# Side-chain substitutions in a nanobody against a DUF5615 domain

The starting design is a 119-residue nanobody modelled against a DUF5615 domain-containing protein from the Terrabacteria group. Residues are numbered sequentially along each chain, without an antibody scheme.

Target: MNFLVDENMPRNLAAAIVELGFSAEDVRDIGLRGRPDTEVMEAATKNDAIIITRDRGLADPRGWSEDFTAGAIFVNLPSDTPAKTVNDKVLDLIANRLPESLLGAVTNLEPRRAISRPIRRKSK

Starting design: QVKLQESGGGLVQPGGSLRLSCASSVPLSSFALMGWYRQAPGKQRELVAGINRKGQTLYADSVKGRFTISRDDAKNTVFLQMNSLTTEDTAVYYCNAYRIPDGSSRLYWGQGTQVTVSS

This is the structural model for those sequences.
């Protein structure tokens, strides 16, 4: 699995990523709806999956276990951004960077840019 | 209207090579990602290789080291060089492309070209 999509993302984003040719699951489809961040992180670690989330806390490497190295996409778009636009931005990022370029980083996805910062073993 | 046209399929012996071509009716720069998929009888369509606008590539594990995807923007064509073919590579190969949304369509597919690896 390339991506794990958090429940604060549009419901059809994981399916759209799969249609693009990558593997993805939505936390709501694997029994993690409403579960603590620690359980979401455990699933992402087990599957070596990049987390896609609007939750800054879940995308913060300071809270990650040492075993989690895949990384995250922090969706930093205005809260009133339409679901279609959120999906379009995420899909465009994945198509232009591919999973291999997103691994090992936290990518801050903003309306007009995306900035990736490598994960460091010590503090950020 | 976007059209993708595959060519280069055929019958080849195990260990042989083929080169597939996918010609686009629009500039390749209009696509964020292009790729090759294949579907064997009774199986789901699977990703084989992809190439993005920047020339970065990806491959399914089953074809790494044997297949090479490339693009020629001047010819509006994407290629798949397939070496060391085995019978497990027998499938219909489809070109596909992802474009920034234009109404209801985000993915475009070619008609497919048959590749048959048989002694």
């Amino acid at each position: 699995m390339n991506f794990l999509v958090d429940e604060n993302m549009p419901r059809n984003l994981a399916a759209a990523i799969v249609e693009l040719g990558f593997s993805a699951e939505d936390v709501r489809d694997i029994g993690l709806r409403g579960r603590p961040d620690t359980e979401v992180m455990e699933a992402a670690t087990k599957n070596d999956a990049i987390i896609i989330t609007r939750d800054r806390g879940l995308a913060d490497p300071r809270g990650w276990s040492e075993d989690f190295t895949a990384g995250a996409i922090f969706v930093n778009l205005p809260s009133d951004t339409p679901a279609k636009t959120v999906n379009d931005k995420v899909l465009d990022l994945i198509a232009n960077r591919l999973p291999e370029s997103l691994l090992g980083a936290v990518t801050n996805l903003e309306p007009r840019r995306a900035i990736s910062r490598p994960i460091r073993r010590k503090s950020k | 209207q976007v059209k993708l046209q595959e060519s280069g399929g055929g019958l080849v012996q195990p260990g042989g090579s083929l080169r597939l071509s996918c010609a686009s009716s629009v500039p390749l720069s209009s696509f964020a990602l292009m790729g090759w998929y294949r579907q064997a009888p009774g199986k789901q369509r699977e990703l084989v290789a992809g190439i993005n606008r920047k020339g970065q590539t990806l491959y399914a594990d089953s074809v790494k080291g044997r297949f090479t995807i490339s693009r020629d923007d001047a010819k509006n064509t994407v290629f798949l060089q397939m070496n060391s073919l085995t019978t497990e590579d027998t499938a219909v190969y489809y070109c596909n492309a992802y474009r920034i949304p234009d109404g209801s369509s985000r993915l475009y597919w070619g008609q497919g070209t048959q590749v048959t690896v048989s002694s």

The nanobody covers a hydrophobic patch where target helices meet short loops. L33 of CDR1 rests against target L20 and F22, L58 of CDR2 against target F22 and L98, and Y98 of CDR3 against target L20, L91 and A95. Framework Y37 hydrogen-bonds to the target backbone at L20, and CDR2's N52 does so at A95 and N96. Binder R106 forms a salt bridge with target D88 but lies near the like charge of target K84.

All structures and changes in binding described here come from prediction, not measurement. Each variant is built on and compared with the best design so far, called the reference.

## 1. A32->Y

Binder A32, in CDR1, only grazes target A95 and N96. The substitution is predicted to destabilize the complex severely, and no reliable binding geometry emerges. A tyrosine ring may be too large so close to the target helix.

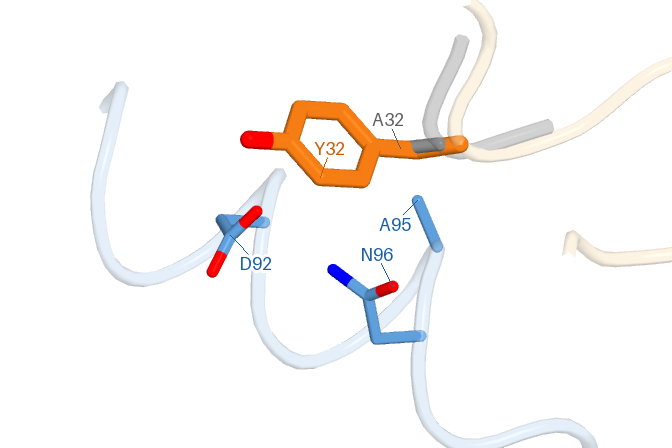
A32->Y beside target D92, A95 and N96, with the old side chain gray, the new one orange and target residues blue. These views use one predicted model apiece and draw its polar contacts as dashes; only those that persist from model to model count as bonds in the text.

## 2. L58->R

Binder L58 lies against target F22 and L98. With arginine, predicted binding is essentially unchanged, and the reference stays. R58 keeps the F22 contact and hydrogen-bonds to the backbone of target G21, while binder Q56 takes over at target L98 and binder Y37 loses its packing against G21. Gains and losses appear to cancel.

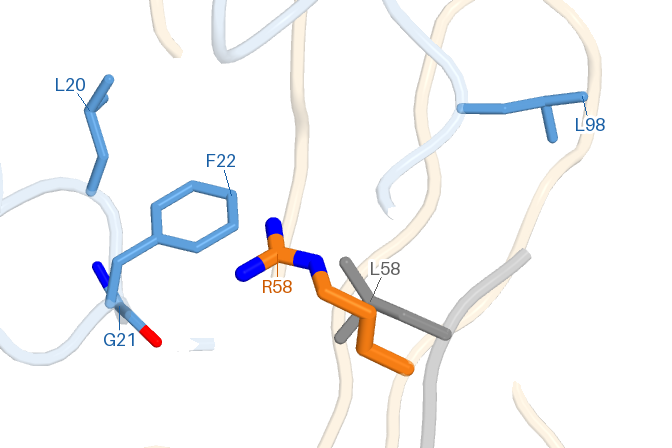
L58->R with target L20, G21, F22 and L98.

## 3. L33->I

Binder L33 meets target L20 and F22. Its isomer comes out behind in the prediction, with an uncertain placement on the target. Since hydrophobicity is preserved, shape is the likely cause: isoleucine branches nearer the backbone.

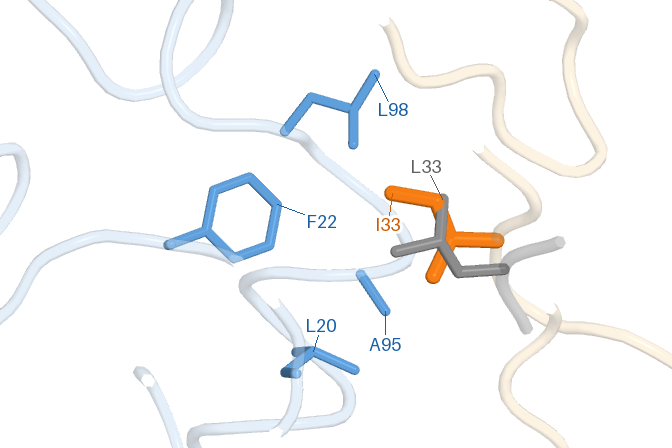
L33->I with target L20, F22, A95 and L98.

## 4. L33->Q/Q56->I/Y98->K

Binder L33 and Y98 share target L20, with L33 also reaching F22 and Y98 reaching L91 and A95. Binder Q56 skims target N96, R97, L98 and S101. The combination is computed to be highly unfavorable and yields no dependable pose. Burying an amide and a charge in the hydrophobic patch is plausibly costly, though the effects cannot be separated.

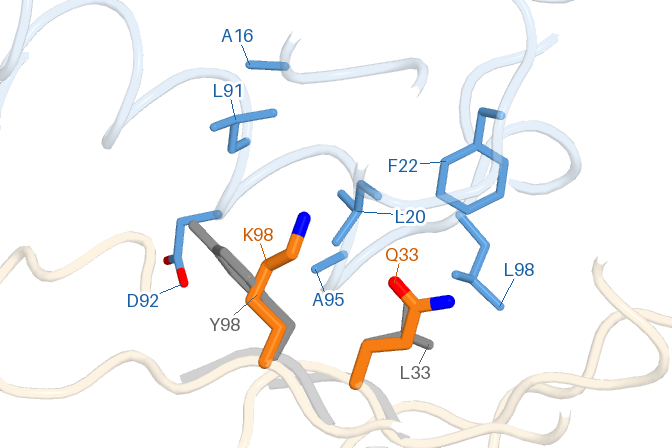
L33->Q/Y98->K laid onto the reference pose, near target L20, F22, L91 and A95.

## 5. N52->I

Binder N52 hydrogen-bonds to the backbone of target A95 and N96. The variant is predicted to bind far more weakly, and its position is unresolved. Isoleucine cannot make these bonds and probably leaves the target backbone without a polar partner.

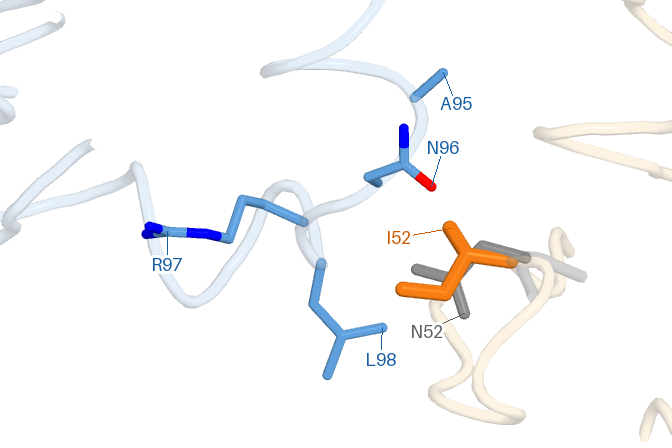
N52->I with target A95, N96, R97 and L98.

## 6. Q56->Y/T57->I

Both binder residues are peripheral: Q56 brushes target N96 to L98 and S101, and T57 brushes target L98. The pair falls far behind in the prediction, without a trustworthy pose. Larger, more hydrophobic side chains may crowd this edge, but either could be responsible.

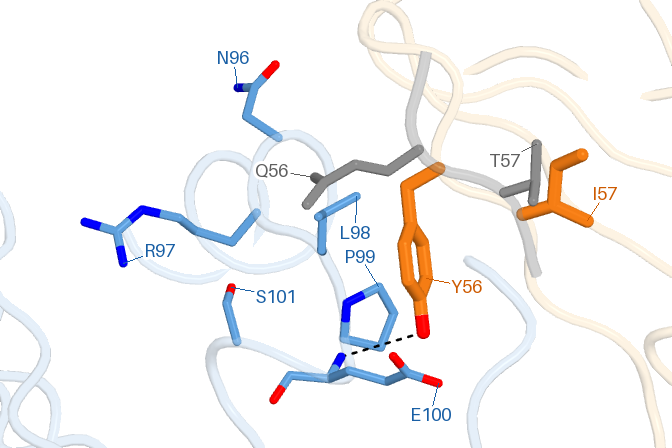
Q56->Y/T57->I beside target N96 through S101.

## 7. L33->G

Glycine removes the binder side chain that contacts target L20 and F22. This is predicted to destabilize the complex greatly, leaving no well-defined arrangement. An unfilled space over the patch, perhaps with a looser backbone, would explain it.

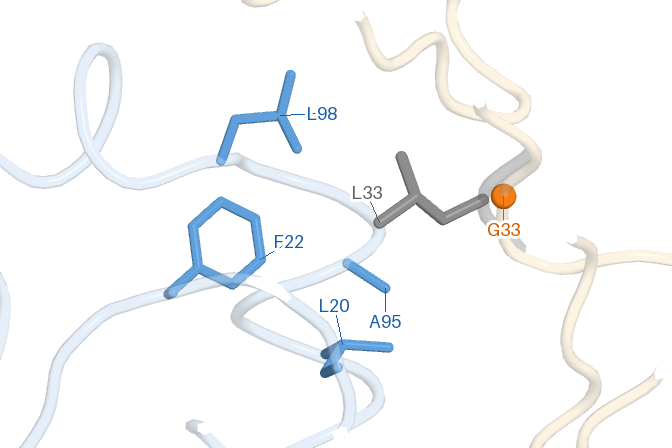
L33->G laid onto the reference pose, with target L20, F22, A95 and L98.

## 8. L33->V/K54->E/L107->H

Binder L33 sits against target L20 and F22, K54 lightly touches target N96, and L107 leans on target E19. Much weaker binding is predicted, and the variant cannot be placed with confidence. Valine shares isoleucine's early branching and is shorter, making it a suspect, although the other substitutions may contribute.

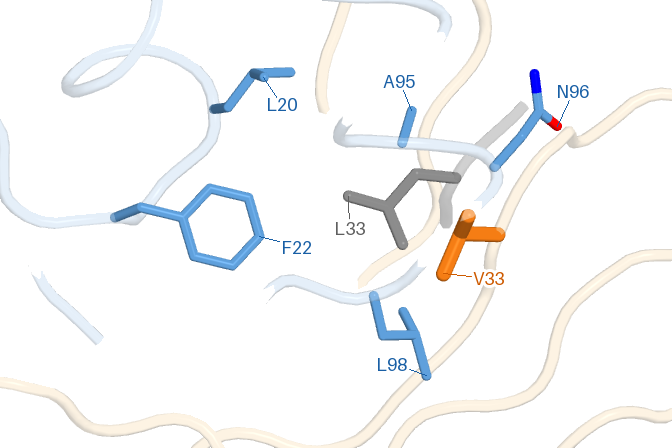
L33->V with target L20, F22, A95, N96 and L98.

## 9. L58->V

Valine shortens the binder side chain facing target F22 and L98. It is predicted to stabilize the complex, and the variant becomes the reference. V58 retains both partners. Binder Y37 gains a hydrogen bond to the backbone of target G21, framework L47 now contacts G21, and binder I100 reaches target D92, while binder P101 leaves target D88. The smaller residue seems to let the framework settle closer.

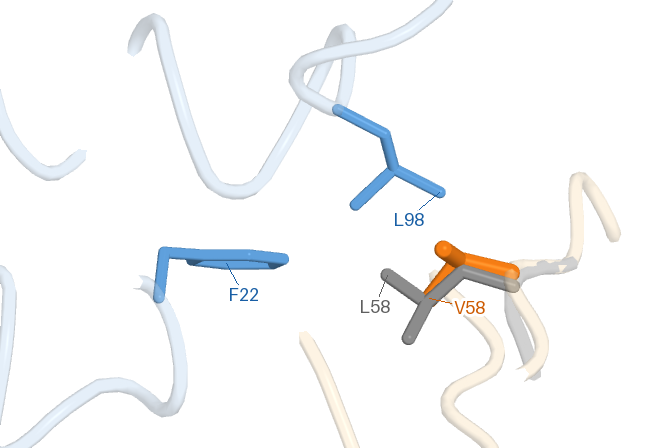
L58->V with target F22 and L98.

## 10. I100->L

Binder I100, in CDR3, rests against target D92. Leucine is computed to be unfavorable. It keeps that contact, and binder P101 returns to target D88, so the contacts do not explain the decline.

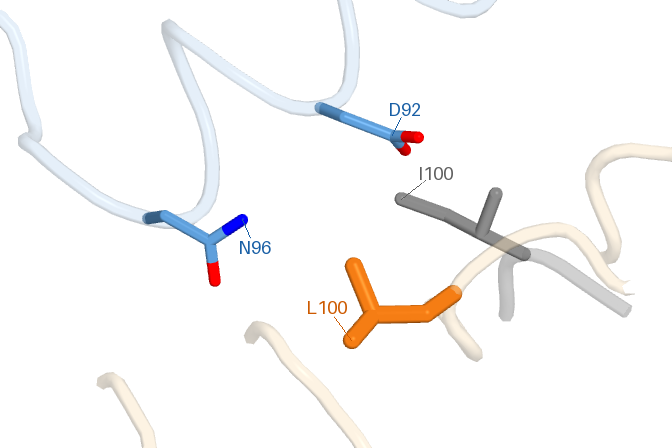
I100->L with target D92 and N96.

## 11. N52->I

In the V58 reference, binder N52 hydrogen-bonds to the backbone of target N96. Isoleucine again comes out far behind in the prediction, with no credible pose. The same result in both backgrounds supports a need for a polar side chain here.

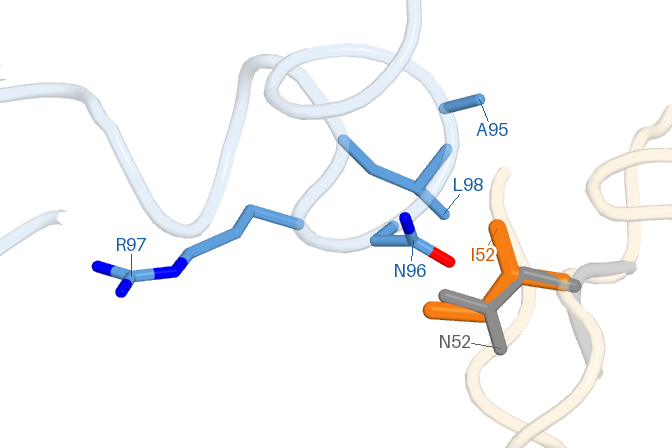
N52->I laid onto the reference pose, with target A95, N96, R97 and L98.

## 12. V58->S/G103->D

Binder V58 contacts target F22 and L98, while G103 in CDR3 just reaches target K84. Together the substitutions are predicted to destabilize the complex sharply, and the docking becomes uncertain. Serine may offer too little nonpolar surface, or the loop may need glycine's flexibility.

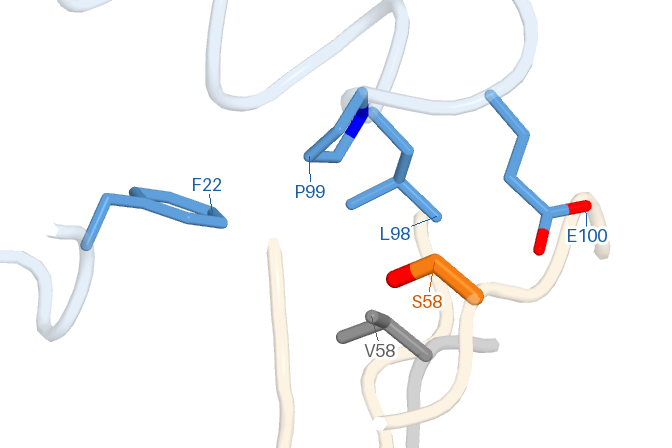
V58->S with target F22, L98, P99 and E100.

## 13. Q56->S/Y98->F/S104->D

Binder Q56 skirts target N96 to L98 and S101, Y98 now contacts target L20 and A95, and S104 has no steady partner. This variant is predicted to bind much more weakly. F98 adds target L91, but S56 only grazes target L98 and D104 only grazes target K84. Binder Y37 loses its hydrogen bond to target G21, and L47 its contact there. That retreat may underlie the decline, though no single substitution can be blamed.

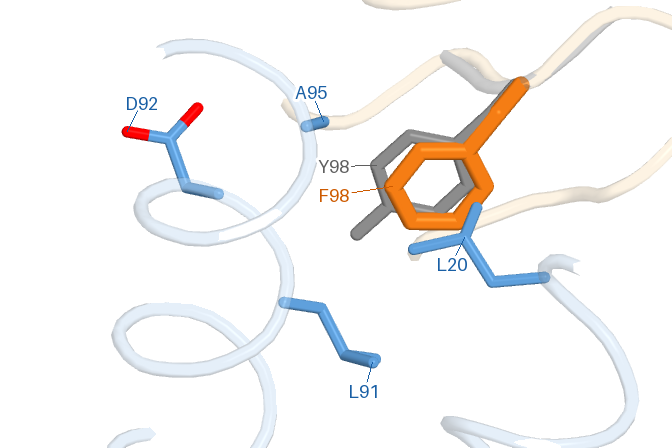
Y98->F with target L20, L91, D92 and A95.

## 14. T57->Q/Y98->A/S105->N

Binder T57 is in marginal contact with target L98, Y98 covers target L20 and A95, and S105 hydrogen-bonds to target D88. The set is computed to be strongly unfavorable and gives no reliable complex. Removing the aromatic ring is a likely cause, possibly compounded by disturbing the bond to D88.

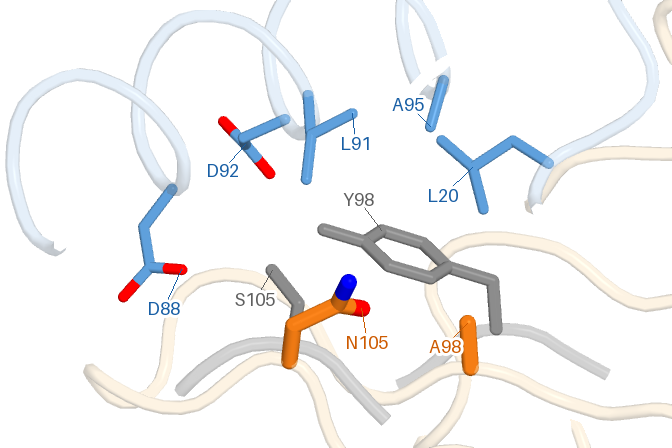
Y98->A/S105->N with target L20, D88, L91, D92 and A95.

## 15. S30->T/Y98->F/I100->Y

Binder S30, in CDR1, has no lasting target contact, Y98 lies on target L20 and A95, and I100 on target D92. The variant comes out ahead in the prediction, and all three substitutions are carried forward. F98 touches target L20, L91, D92 and A95, Y100 spans target D88 and D92, and T30 remains off the interface. The rings probably cover the helix more fully. Because F98 also appears in variant 13, it does not guarantee a gain.

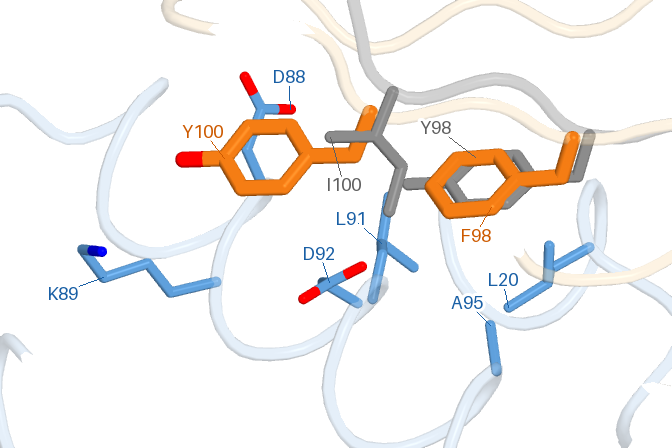
Y98->F/I100->Y with target L20, D88, K89, L91, D92 and A95.

## 16. V58->R

Binder V58 still adjoins target F22 and L98. Arginine is predicted to destabilize this complex substantially. R58 contacts only F22, without the backbone bond seen in variant 2, and binder L33 loses F22. Binder K54 moves away from the like charge of target R97, evidently too little compensation. Arginine merely matched leucine earlier, so it may undo the closer fit that valine allows.

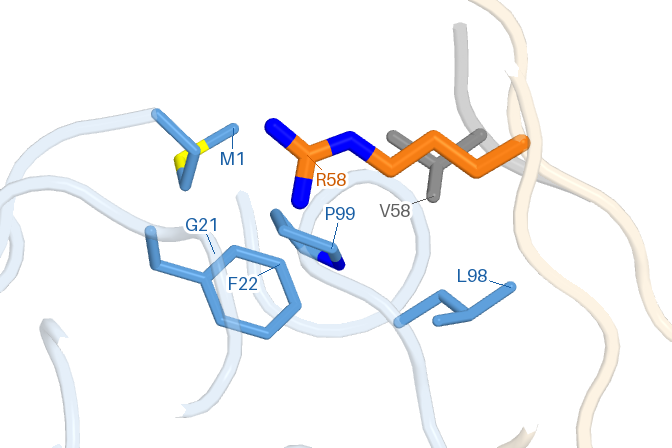
V58->R with target M1, G21, F22, L98 and P99.

## 17. L28->I/S29->F

Neither of these binder CDR1 residues has a persistent target contact. The variant is predicted to bind more tightly and becomes the reference. The new side chains also stay clear of the target, and binder V58 loses its contact with target L98. The contacts do not account for the gain, which might reflect a change in CDR1 conformation.

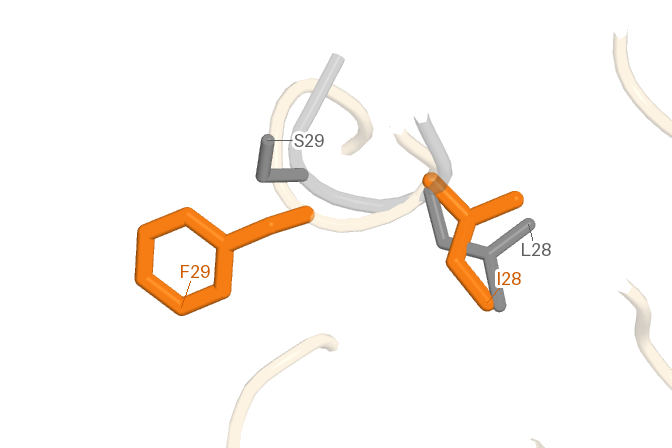
L28->I/S29->F, with no target residue close enough to be drawn.

## The final design

Variant 17 is the best overall, carrying L28->I/S29->F/S30->T/L58->V/Y98->F/I100->Y. It is predicted to bind far more tightly than the starting design, with a confidently modelled interface.

Final design: QVKLQESGGGLVQPGGSLRLSCASSVPIFTFALMGWYRQAPGKQRELVAGINRKGQTVYADSVKGRFTISRDDAKNTVFLQMNSLTTEDTAVYYCNAFRYPDGSSRLYWGQGTQVTVSS

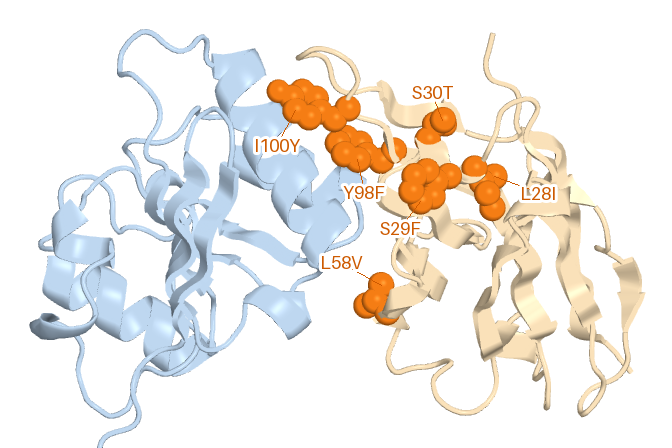
The final complex, with the target pale blue, the binder pale orange and side chains that differ from the start as orange spheres.

## What the target wants from a binder

The predictions favor well-fitted nonpolar side chains over target L20, F22, L91 and A95. On the binder, that means leucine at 33, where even isoleucine falls behind, compact valine at 58, and an aromatic ring at 98. F98 together with Y100 suits the helix bearing target D88, K89 and D92, although their separate contributions are unknown.

Hydrogen bonds surround this core in the final model: binder N52 to the backbone of target N96, Y37 to the backbone of target L20, Q56 to target S101, and S105 to target D88. Of these, only N52 is tested alone, and the predictions strongly favor keeping it over isoleucine.

They disfavor tyrosine at binder position 32, leucine at 100, and arginine in place of V58. Combinations that shrink or polarize the hydrophobic core, or add bulk at binder positions 56 and 57, also fare poorly. CDR1 positions 28 and 29 offer a predicted gain without touching the target, for reasons that remain unclear.